Biochemist: How does a binder grip a surface that mixes charged side chains, a glycine-rich loop and patches of hydrophobic helix? That is the problem on Fur-regulated basic protein FbpA, and our binder is a nanobody.

The target sequence is: MEDKIACMHPEGKEAPNIDRDKYEKIKECILNKIREHEIISFKQLRVEVVHQLKGNFDGSISWYLTIVKLDLEARGYIKRSKGNNLQYLELA

The starting nanobody is: QLQLVESGGGLVQAGGSMRLSCAASGTDLKFEVGWHRQAPGKQRELVAKIDLDVIVYDDSVKGRFTISRDNTKNTVYLQMNSLKVEDTAVYYCAAASPRYNGRRYWGQGTQVTVSS

A model of the two together, with the target as the first chain:
């Protein structure tokens, strides 16, 4: 509720409720990285966010990253494209 | 249900080597597993981790420590070479899994003491 956010999935699948502060931290990381690169593969985004946060995140960075990335797609903040077996992300 | 058991700590002279092990039960270690340490009077800090296919080291241990994982033994290792007195700490194994909504679980810790 006030300290949690109900995440969405772009295909309407079930998504978890997660802590709002963790959601906002990860959202900020995703959007900043996409702005820096204009377009970035999801694989590279994960590498960069994991290195950026290192041990400064309470929980699994990769798990939260996946959840928040899907939510941002569902809400229309970012869009995906496919190229050579990679998923790419950019601002929508 | 999830349990992490560290072993291999002890006393070692500066310049020496030591290998820590962490055996897991109740989960596999394929998602996120790593080592943190807490020196006296300091906050617990990341030493090394494997987050899916991403390996991260704290800058203070790069080139000296190596994290590895043996999925057949459900065990993660920390090889520590060229040990320094400032590496003295309690070392904790930590793991996370989608099964537990990315929650990080901790072992009991093992003391590593590096003498000059």
């Amino acid at each position: 509720m006030e300290d949690k956010i109900a995440c969405m999935h772009p295909e309407g699948k079930e998504a978890p409720n997660i802590d709002r502060d963790k959601y906002e931290k990860i959202k900020e990381c995703i959007l900043n990285k996409i702005r820096e690169h204009e377009i970035i593969s999801f694989k590279q985004l994960r590498v960069e966010v994991v290195h950026q946060l290192k041990g400064n995140f309470d929980g699994s960075i990769s798990w939260y990253l996946t959840i928040v990335k899907l939510d941002l797609e569902a809400r229309g903040y970012i869009k995906r494209s496919k190229g050579n077996n990679l998923q790419y992300l950019e601002l929508a | 249900q999830l349990q992490l058991v560290e072993s291999g700590g002890g006393l070692v002279q500066a310049g020496g080597s030591m290998r820590l092990s962490c055996a897991a039960s109740g989960t596999d270690l394929k998602f996120e597993v790593g080592w943190h340490r807490q020196a006296p009077g300091k906050q617990r800090e990341l030493v090394a981790k494997i987050d899916l296919d991403v390996i991260v080291y704290d800058d203070s241990v790069k080139g000296r420590f190596t994290i590895s994982r043996d999925n057949t033994k459900n065990t993660v290792y920390l090889q520590m070479n060229s040990l320094k007195v400032e590496d003295t700490a309690v070392y904790y194994c930590a793991a996370a899994s989608p099964r537990y909504n990315g929650r990080r679980y901790w072992g009991q810790g093992t003391q590593v003491t590096v003498s000059s």

Structural biologist: Polar groups there need partners to replace the water they lose, while nonpolar ones need cover. All structures and binding effects here are model predictions, so experiments might disagree. Numbering is sequential along each chain, with no antibody scheme. Each substitution is made on the best design so far, the template.

Biochemist: Sort G102P into one of three bins: stronger binder, weaker binder, or no change.

Structural biologist: A much weaker binder, by prediction. In the binder's CDR3 loop, Gly102 makes a backbone-to-backbone hydrogen bond with target Ser60. With proline, no reliable binding arrangement emerges. Proline lacks an amide hydrogen and restricts the backbone, and either could spoil such a close approach.

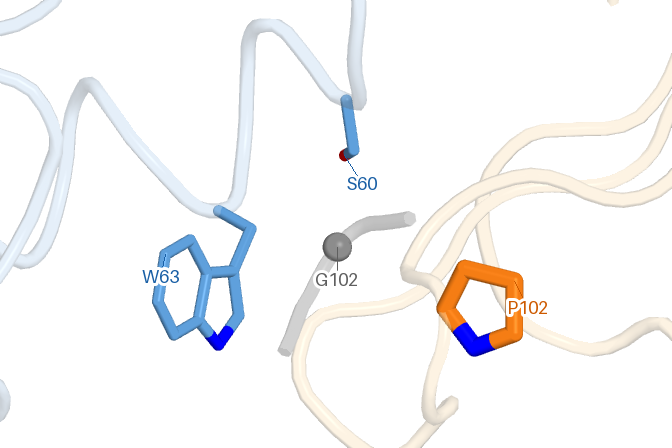
G102P is overlaid on the template's pose, with the old residue gray, the new one orange, and target Ser60 and Trp63 blue. Dashes in these pictures mark polar contacts in a single prediction; the text follows the consensus of the predictions, so the two can differ.

Biochemist: Suppose someone swaps in V33A. Is that an upgrade for binding?

Structural biologist: Yes, a predicted upgrade, and it joins the template. Neither valine nor alanine at this CDR1 position keeps a contact with the target, so the contacts don't explain the gain.

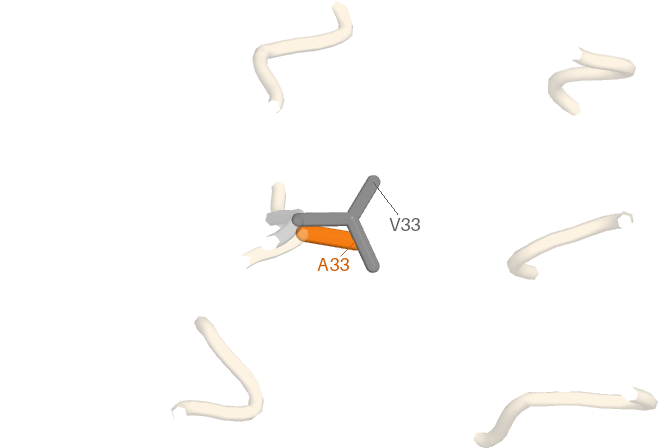
V33A is shown with no target residue near enough to draw.

Biochemist: Is the E32R variant going to bind the target worse?

Structural biologist: Yes, far worse in the model. Glu32 in CDR1 rests against target Ser60, whereas the arginine variant cannot be placed with confidence. A longer, oppositely charged side chain may fit poorly beside that loop.

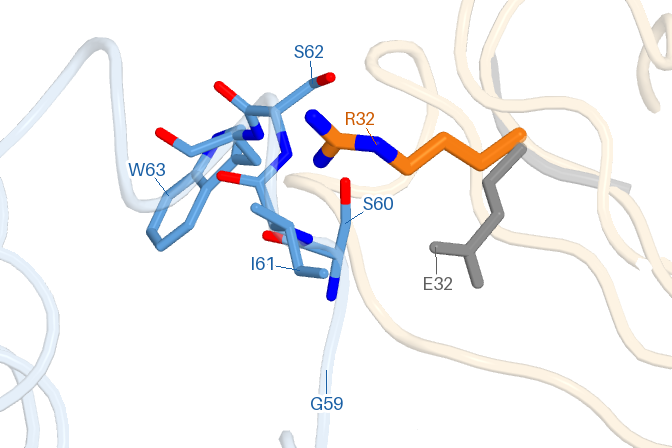
E32R is overlaid on the template's pose beside target residues Gly59 through Trp63.

Biochemist: Is the nanobody a worse binder after P98V than the template is?

Structural biologist: No, it is expected to bind about the same, and the template keeps proline. Both residues at this CDR3 position lie against target Trp63, suggesting that either small nonpolar group can cover the ring.

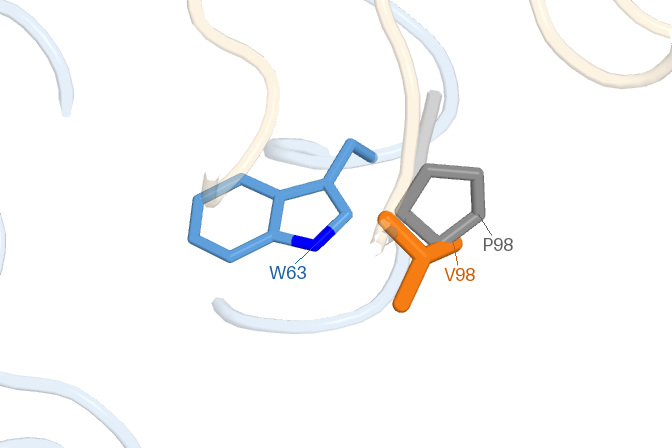
P98V is shown beside target Trp63.

Biochemist: Rate G102L: helps, hurts, or neutral?

Structural biologist: It hurts predicted binding badly. The complex becomes uncertain, and with it the backbone bond to target Ser60. Leucine retains an amide hydrogen, so bulk or the loss of glycine's flexibility better accounts for both this result and proline's.

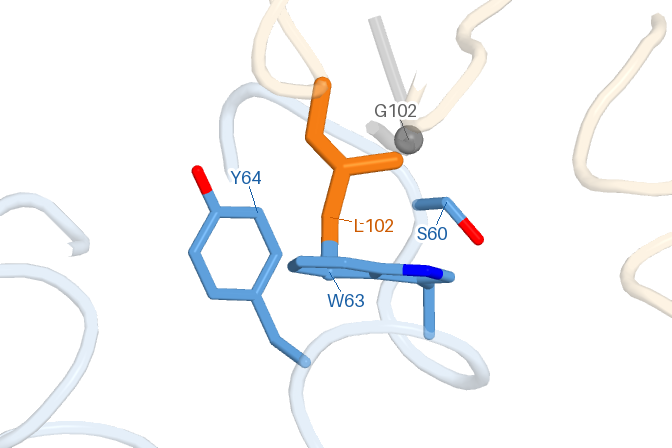
G102L is shown with target Ser60, Trp63 and Tyr64.

Biochemist: Where does R104W belong: stronger, weaker, or unchanged?

Structural biologist: Much weaker, as modelled. Arg104 in CDR3 hydrogen-bonds to the backbone of target Phe57 and Gly59 and leans on the latter. Tryptophan yields no convincing complex, probably because its rigid ring cannot reproduce arginine's reach and multiple donors.

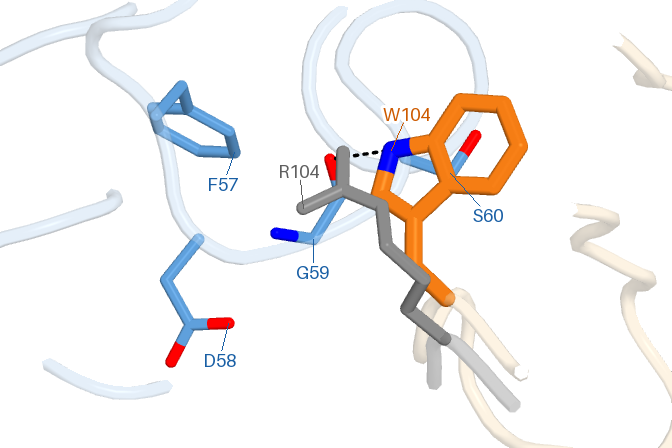
R104W is shown with target residues Phe57 through Ser60.

Biochemist: Suppose the next step is L52T. Would that be an upgrade?

Structural biologist: No, a steep predicted downgrade. Leu52 in CDR2 sits against target Arg46 and Ser62, and with threonine the binder has no dependable placement. The shorter, more polar side chain may cover too little of that surface.

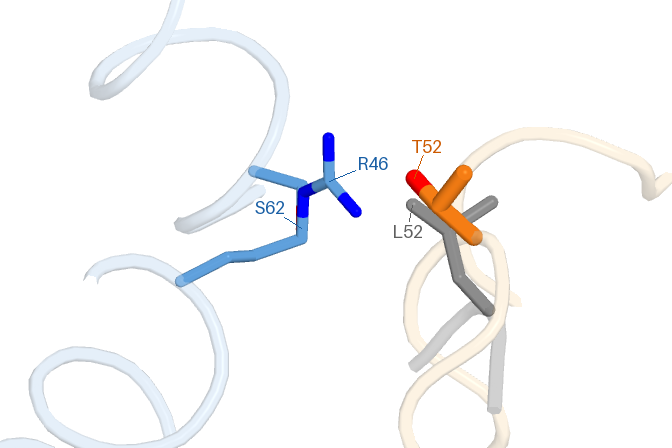
L52T is shown with target Arg46 and Ser62.

Biochemist: Will the K49I variant bind worse?

Structural biologist: Yes, it is predicted to. Lys49 in CDR2 donates a hydrogen bond to the backbone of target Lys54, while isoleucine only grazes target Val50. Other contacts shift: binder Glu32 gains a hydrogen bond to target Ser60, for example, but binder Phe31 leaves target Trp63. The gains apparently don't repay the losses.

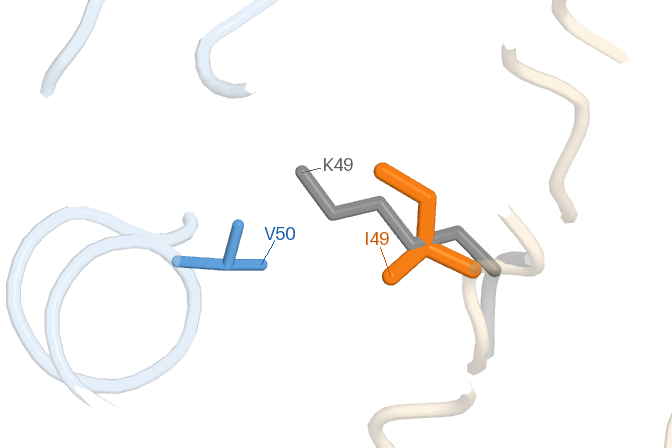
K49I is shown near target Val50, with the earlier binder overlaid on the new pose.

Biochemist: After N101W, is this a worse binder than the template?

Structural biologist: Yes, its computed binding is far worse. Asn101 in CDR3 nestles against target Trp63. Two tryptophans can stack in principle, but this variant finds no clear way to dock, perhaps for lack of room.

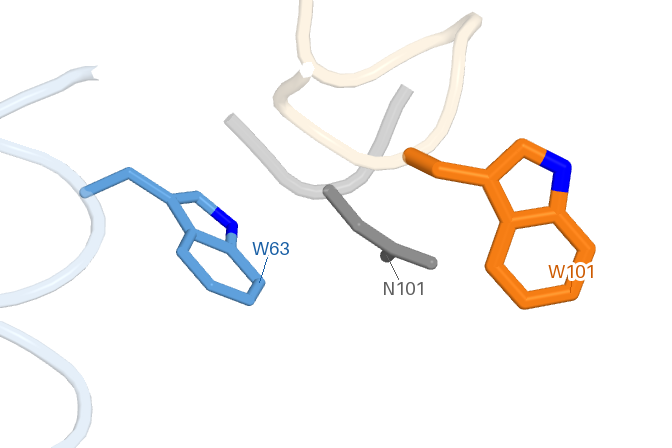
N101W is overlaid on the template's pose beside target Trp63.

Biochemist: Does D51T help, hurt, or make no difference?

Structural biologist: It hurts severely in the prediction. Asp51 in CDR2 touches target Val50 and hydrogen-bonds to target Ser62; threonine leaves the complex in doubt. Its hydroxyl is probably a poor replacement for a carboxylate with two accepting oxygens.

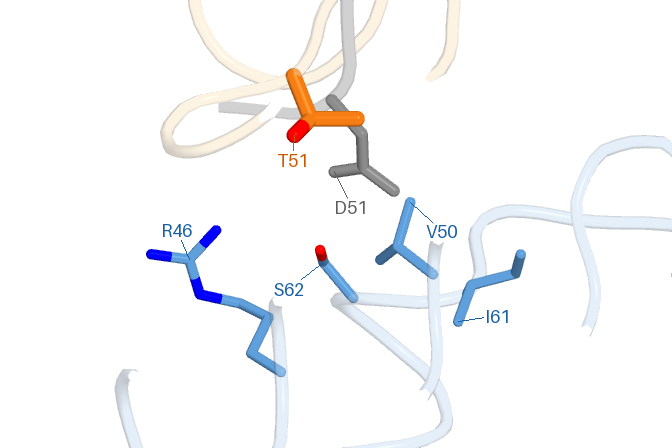
D51T is overlaid on the template's pose with target Arg46, Val50, Ile61 and Ser62.

Biochemist: Sort L52Y: stronger binder, weaker binder, or no change?

Structural biologist: A stronger binder, by prediction, so the template now carries it alongside V33A. Tyrosine keeps leucine's contact with target Arg46, though not with Ser62, and aromatic rings generally pair well with arginine. Elsewhere, binder Asp51 gains contact with target Ser60, binder Asn101 hydrogen-bonds to the backbone of target Asn17, and binder Arg103 forms a salt bridge with target Asp19. Some of the benefit may come from those adjustments.

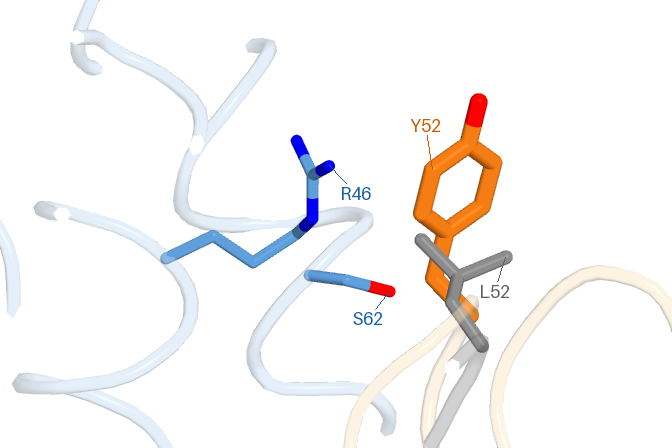
L52Y is shown with target Arg46 and Ser62.

Biochemist: Would swapping in D51I be an upgrade?

Structural biologist: No, a large downgrade in the model. In this template, binder Asp51 hydrogen-bonds to target Ser60 and Ser62 and to the backbone of Ile61 and Ser62. Isoleucine's side chain can make no such bonds, which plausibly explains why no credible complex appears.

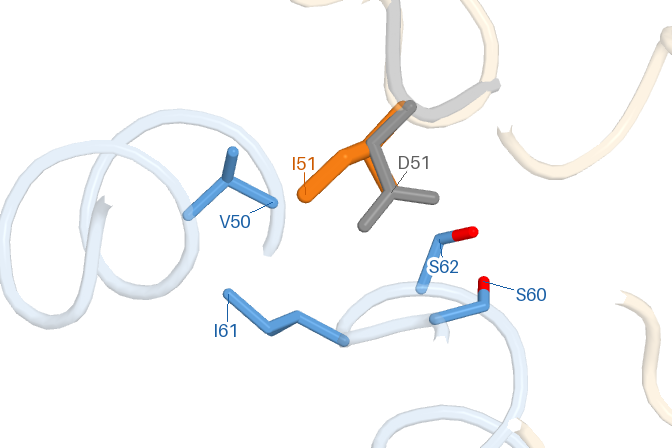
D51I is overlaid on the template's pose with target Val50, Ser60, Ile61 and Ser62.

Biochemist: Is the F31S variant going to bind worse?

Structural biologist: Yes, far worse, as computed. Phe31 in CDR1 lies against target Trp63, whereas serine makes no lasting contact. Binder Asp51 also loses its bonds to target Ser60 and Ile61, although binder Asp59 gains a salt bridge with target Lys54. The phenyl ring may both cover tryptophan and steady the nearby polar network.

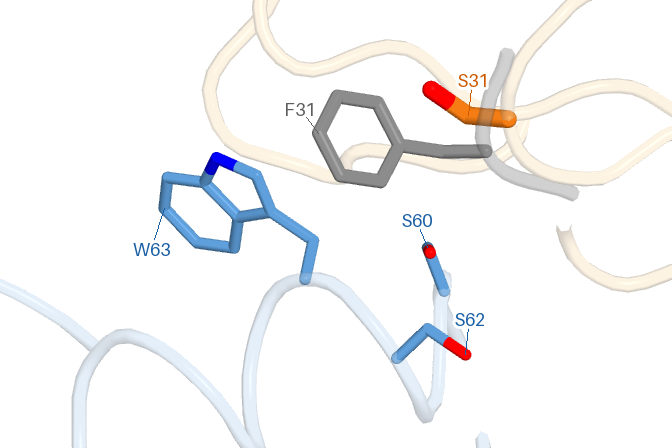
F31S is shown with target Ser60, Ser62 and Trp63.

Biochemist: Does D51E leave a worse binder than the template?

Structural biologist: Yes, predicted binding is much worse. Aspartate's network with target Ser60, Ile61 and Ser62 gives way to an uncertain placement. Glutamate preserves the charge but adds a methylene. Taken with threonine and isoleucine, this suggests the site needs a carboxylate at just the right distance.

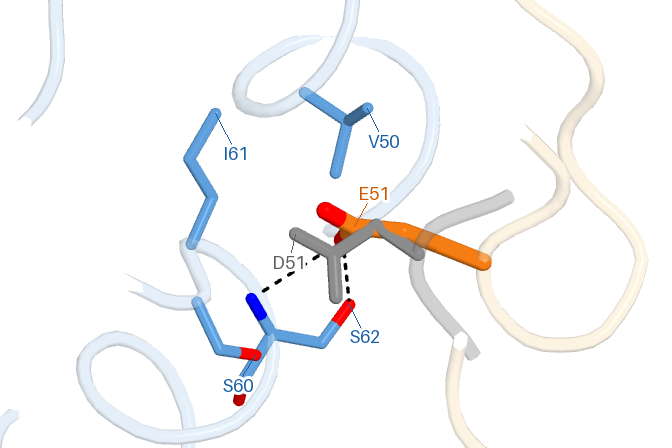
D51E is shown with target Val50, Ser60, Ile61 and Ser62.

Biochemist: Rate R103K: helps, hurts, or neutral?

Structural biologist: It hurts modelled binding. Arg103 in CDR3 forms salt bridges with target Glu2 and Asp19, despite the target's positive Lys4 and Lys22 nearby. Lysine holds no consistent contact, and binder Asp51 loses its packing against target Ser60. Arginine's broad guanidinium probably spans the two acids better than a single amine can.

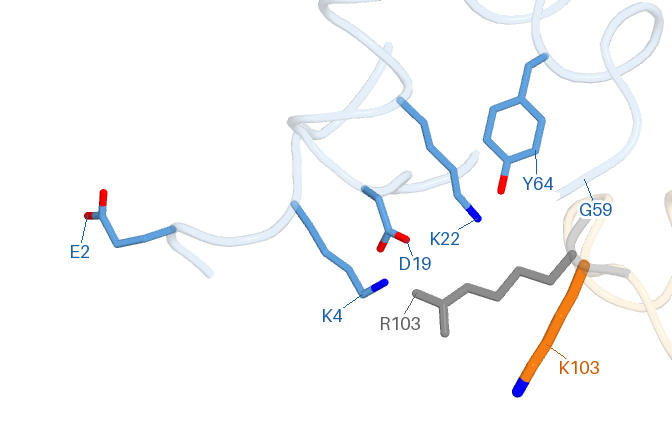
R103K is shown with target residues including Glu2, Lys4, Asp19 and Lys22.

Biochemist: Which bin takes I55V: stronger, weaker, or no change?

Structural biologist: No real change is predicted, so isoleucine stays. Either residue at this CDR2 position merely brushes target His51, so one methyl group seems to matter little. Binder Arg103 is no longer close to target Lys22, without evident benefit.

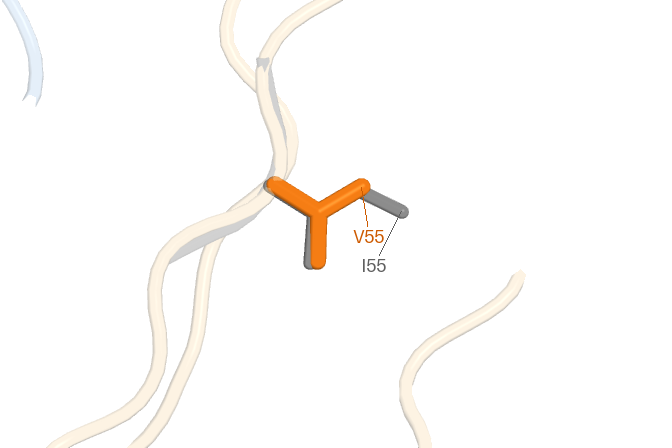
I55V is shown with no target residue near enough to draw.

Biochemist: Suppose this step brings in G102Q. Is that an upgrade?

Structural biologist: No, a major computed downgrade. Like glycine, glutamine hydrogen-bonds to the backbone of target Ser60, and it adds packing against Ser60, Trp63 and Tyr64. However, binder Asp51, Val54 and Ala96 lose packing against target Ser62, His51 and Ser60, respectively. Accommodating a side chain here seems to disturb the wider fit, consistent with proline and leucine.

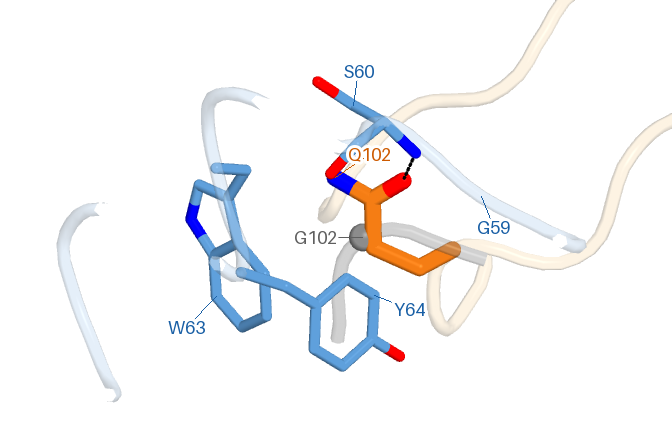
G102Q is shown with target Gly59, Ser60, Trp63 and Tyr64.

Biochemist: Will the E32Q variant bind the target worse?

Structural biologist: Yes, far worse by prediction. Binder Glu32 touches target Ser60, and the similarly sized glutamine gives no trustworthy arrangement. Both glutamine and arginine remove the negative charge, so that may be what counts, though the serine contact doesn't explain why.

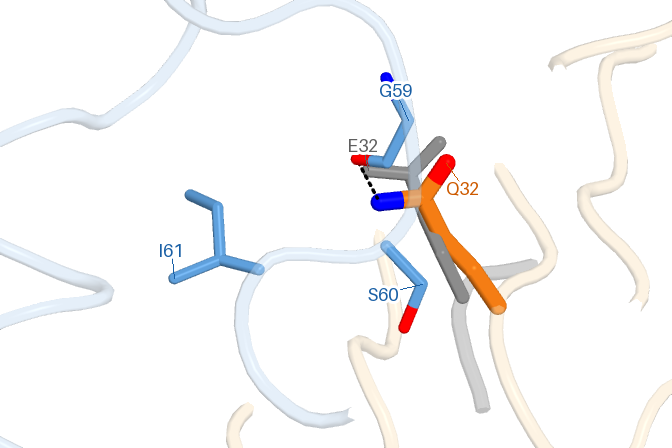
E32Q is shown with target Gly59, Ser60 and Ile61.

Biochemist: Is the binder worse than the template after N101P?

Structural biologist: Yes, it is expected to bind much worse. Binder Asn101 touches target Trp63, hydrogen-bonds to the backbone of target Asn17, and uses its own backbone to bond with target Tyr64. The proline variant has no well-defined docking. As with tryptophan, losing a compact polar side chain may matter, and proline could also distort the loop.

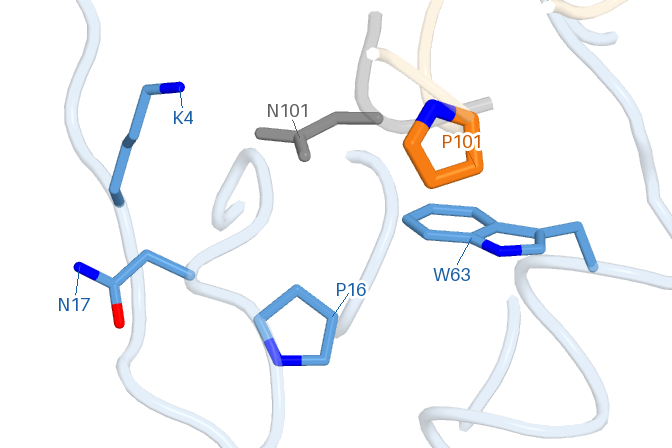
N101P is overlaid on the template's pose with target Lys4, Pro16, Asn17 and Trp63.

Biochemist: Which design comes out best overall?

Structural biologist: The one carrying V33A and L52Y. Its predicted binding is far better than the starting nanobody's, with moderate confidence in the modelled interface.

Its sequence is: QLQLVESGGGLVQAGGSMRLSCAASGTDLKFEAGWHRQAPGKQRELVAKIDYDVIVYDDSVKGRFTISRDNTKNTVYLQMNSLKVEDTAVYYCAAASPRYNGRRYWGQGTQVTVSS

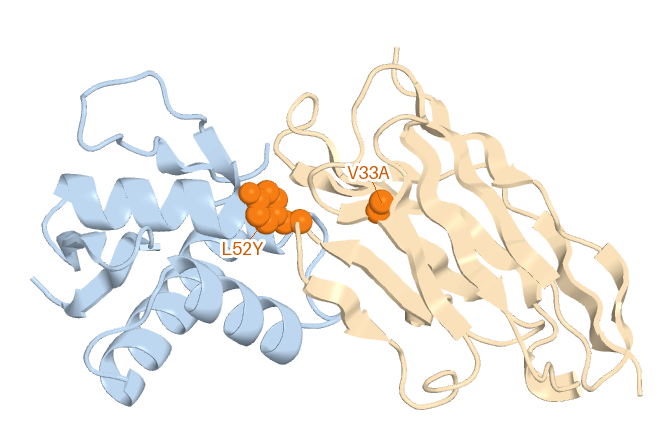
The whole final complex shows the target in pale blue and the binder in pale orange, with binder Ala33 and Tyr52 side chains as orange spheres.

Biochemist: So what does this target want from a binder?

Structural biologist: The predictions favor a precise fit around target Ser60 through Trp63. On the binder, that means a short carboxylate at Asp51, no side chain at Gly102, an acid at Glu32, a large nonpolar ring at Phe31 and a compact amide at Asn101.

Around that center, they favor long donors, binder Lys49 and Arg104, reaching the target's loop backbone, and binder Arg103 bridging target Glu2 and Asp19. Against target Arg46, binder position 52 does best with tyrosine, then leucine, and poorly with threonine. Alanine is preferred to valine at binder position 33, for reasons the contacts don't reveal, while positions 55 and 98 tolerate valine without gain.

The predictions argue against adding bulk or proline at binder positions 101 and 102, or removing side chains that bond to the target's backbone. Even conservative swaps deserve caution: D51E, E32Q and R103K look mild, yet each weakens predicted binding.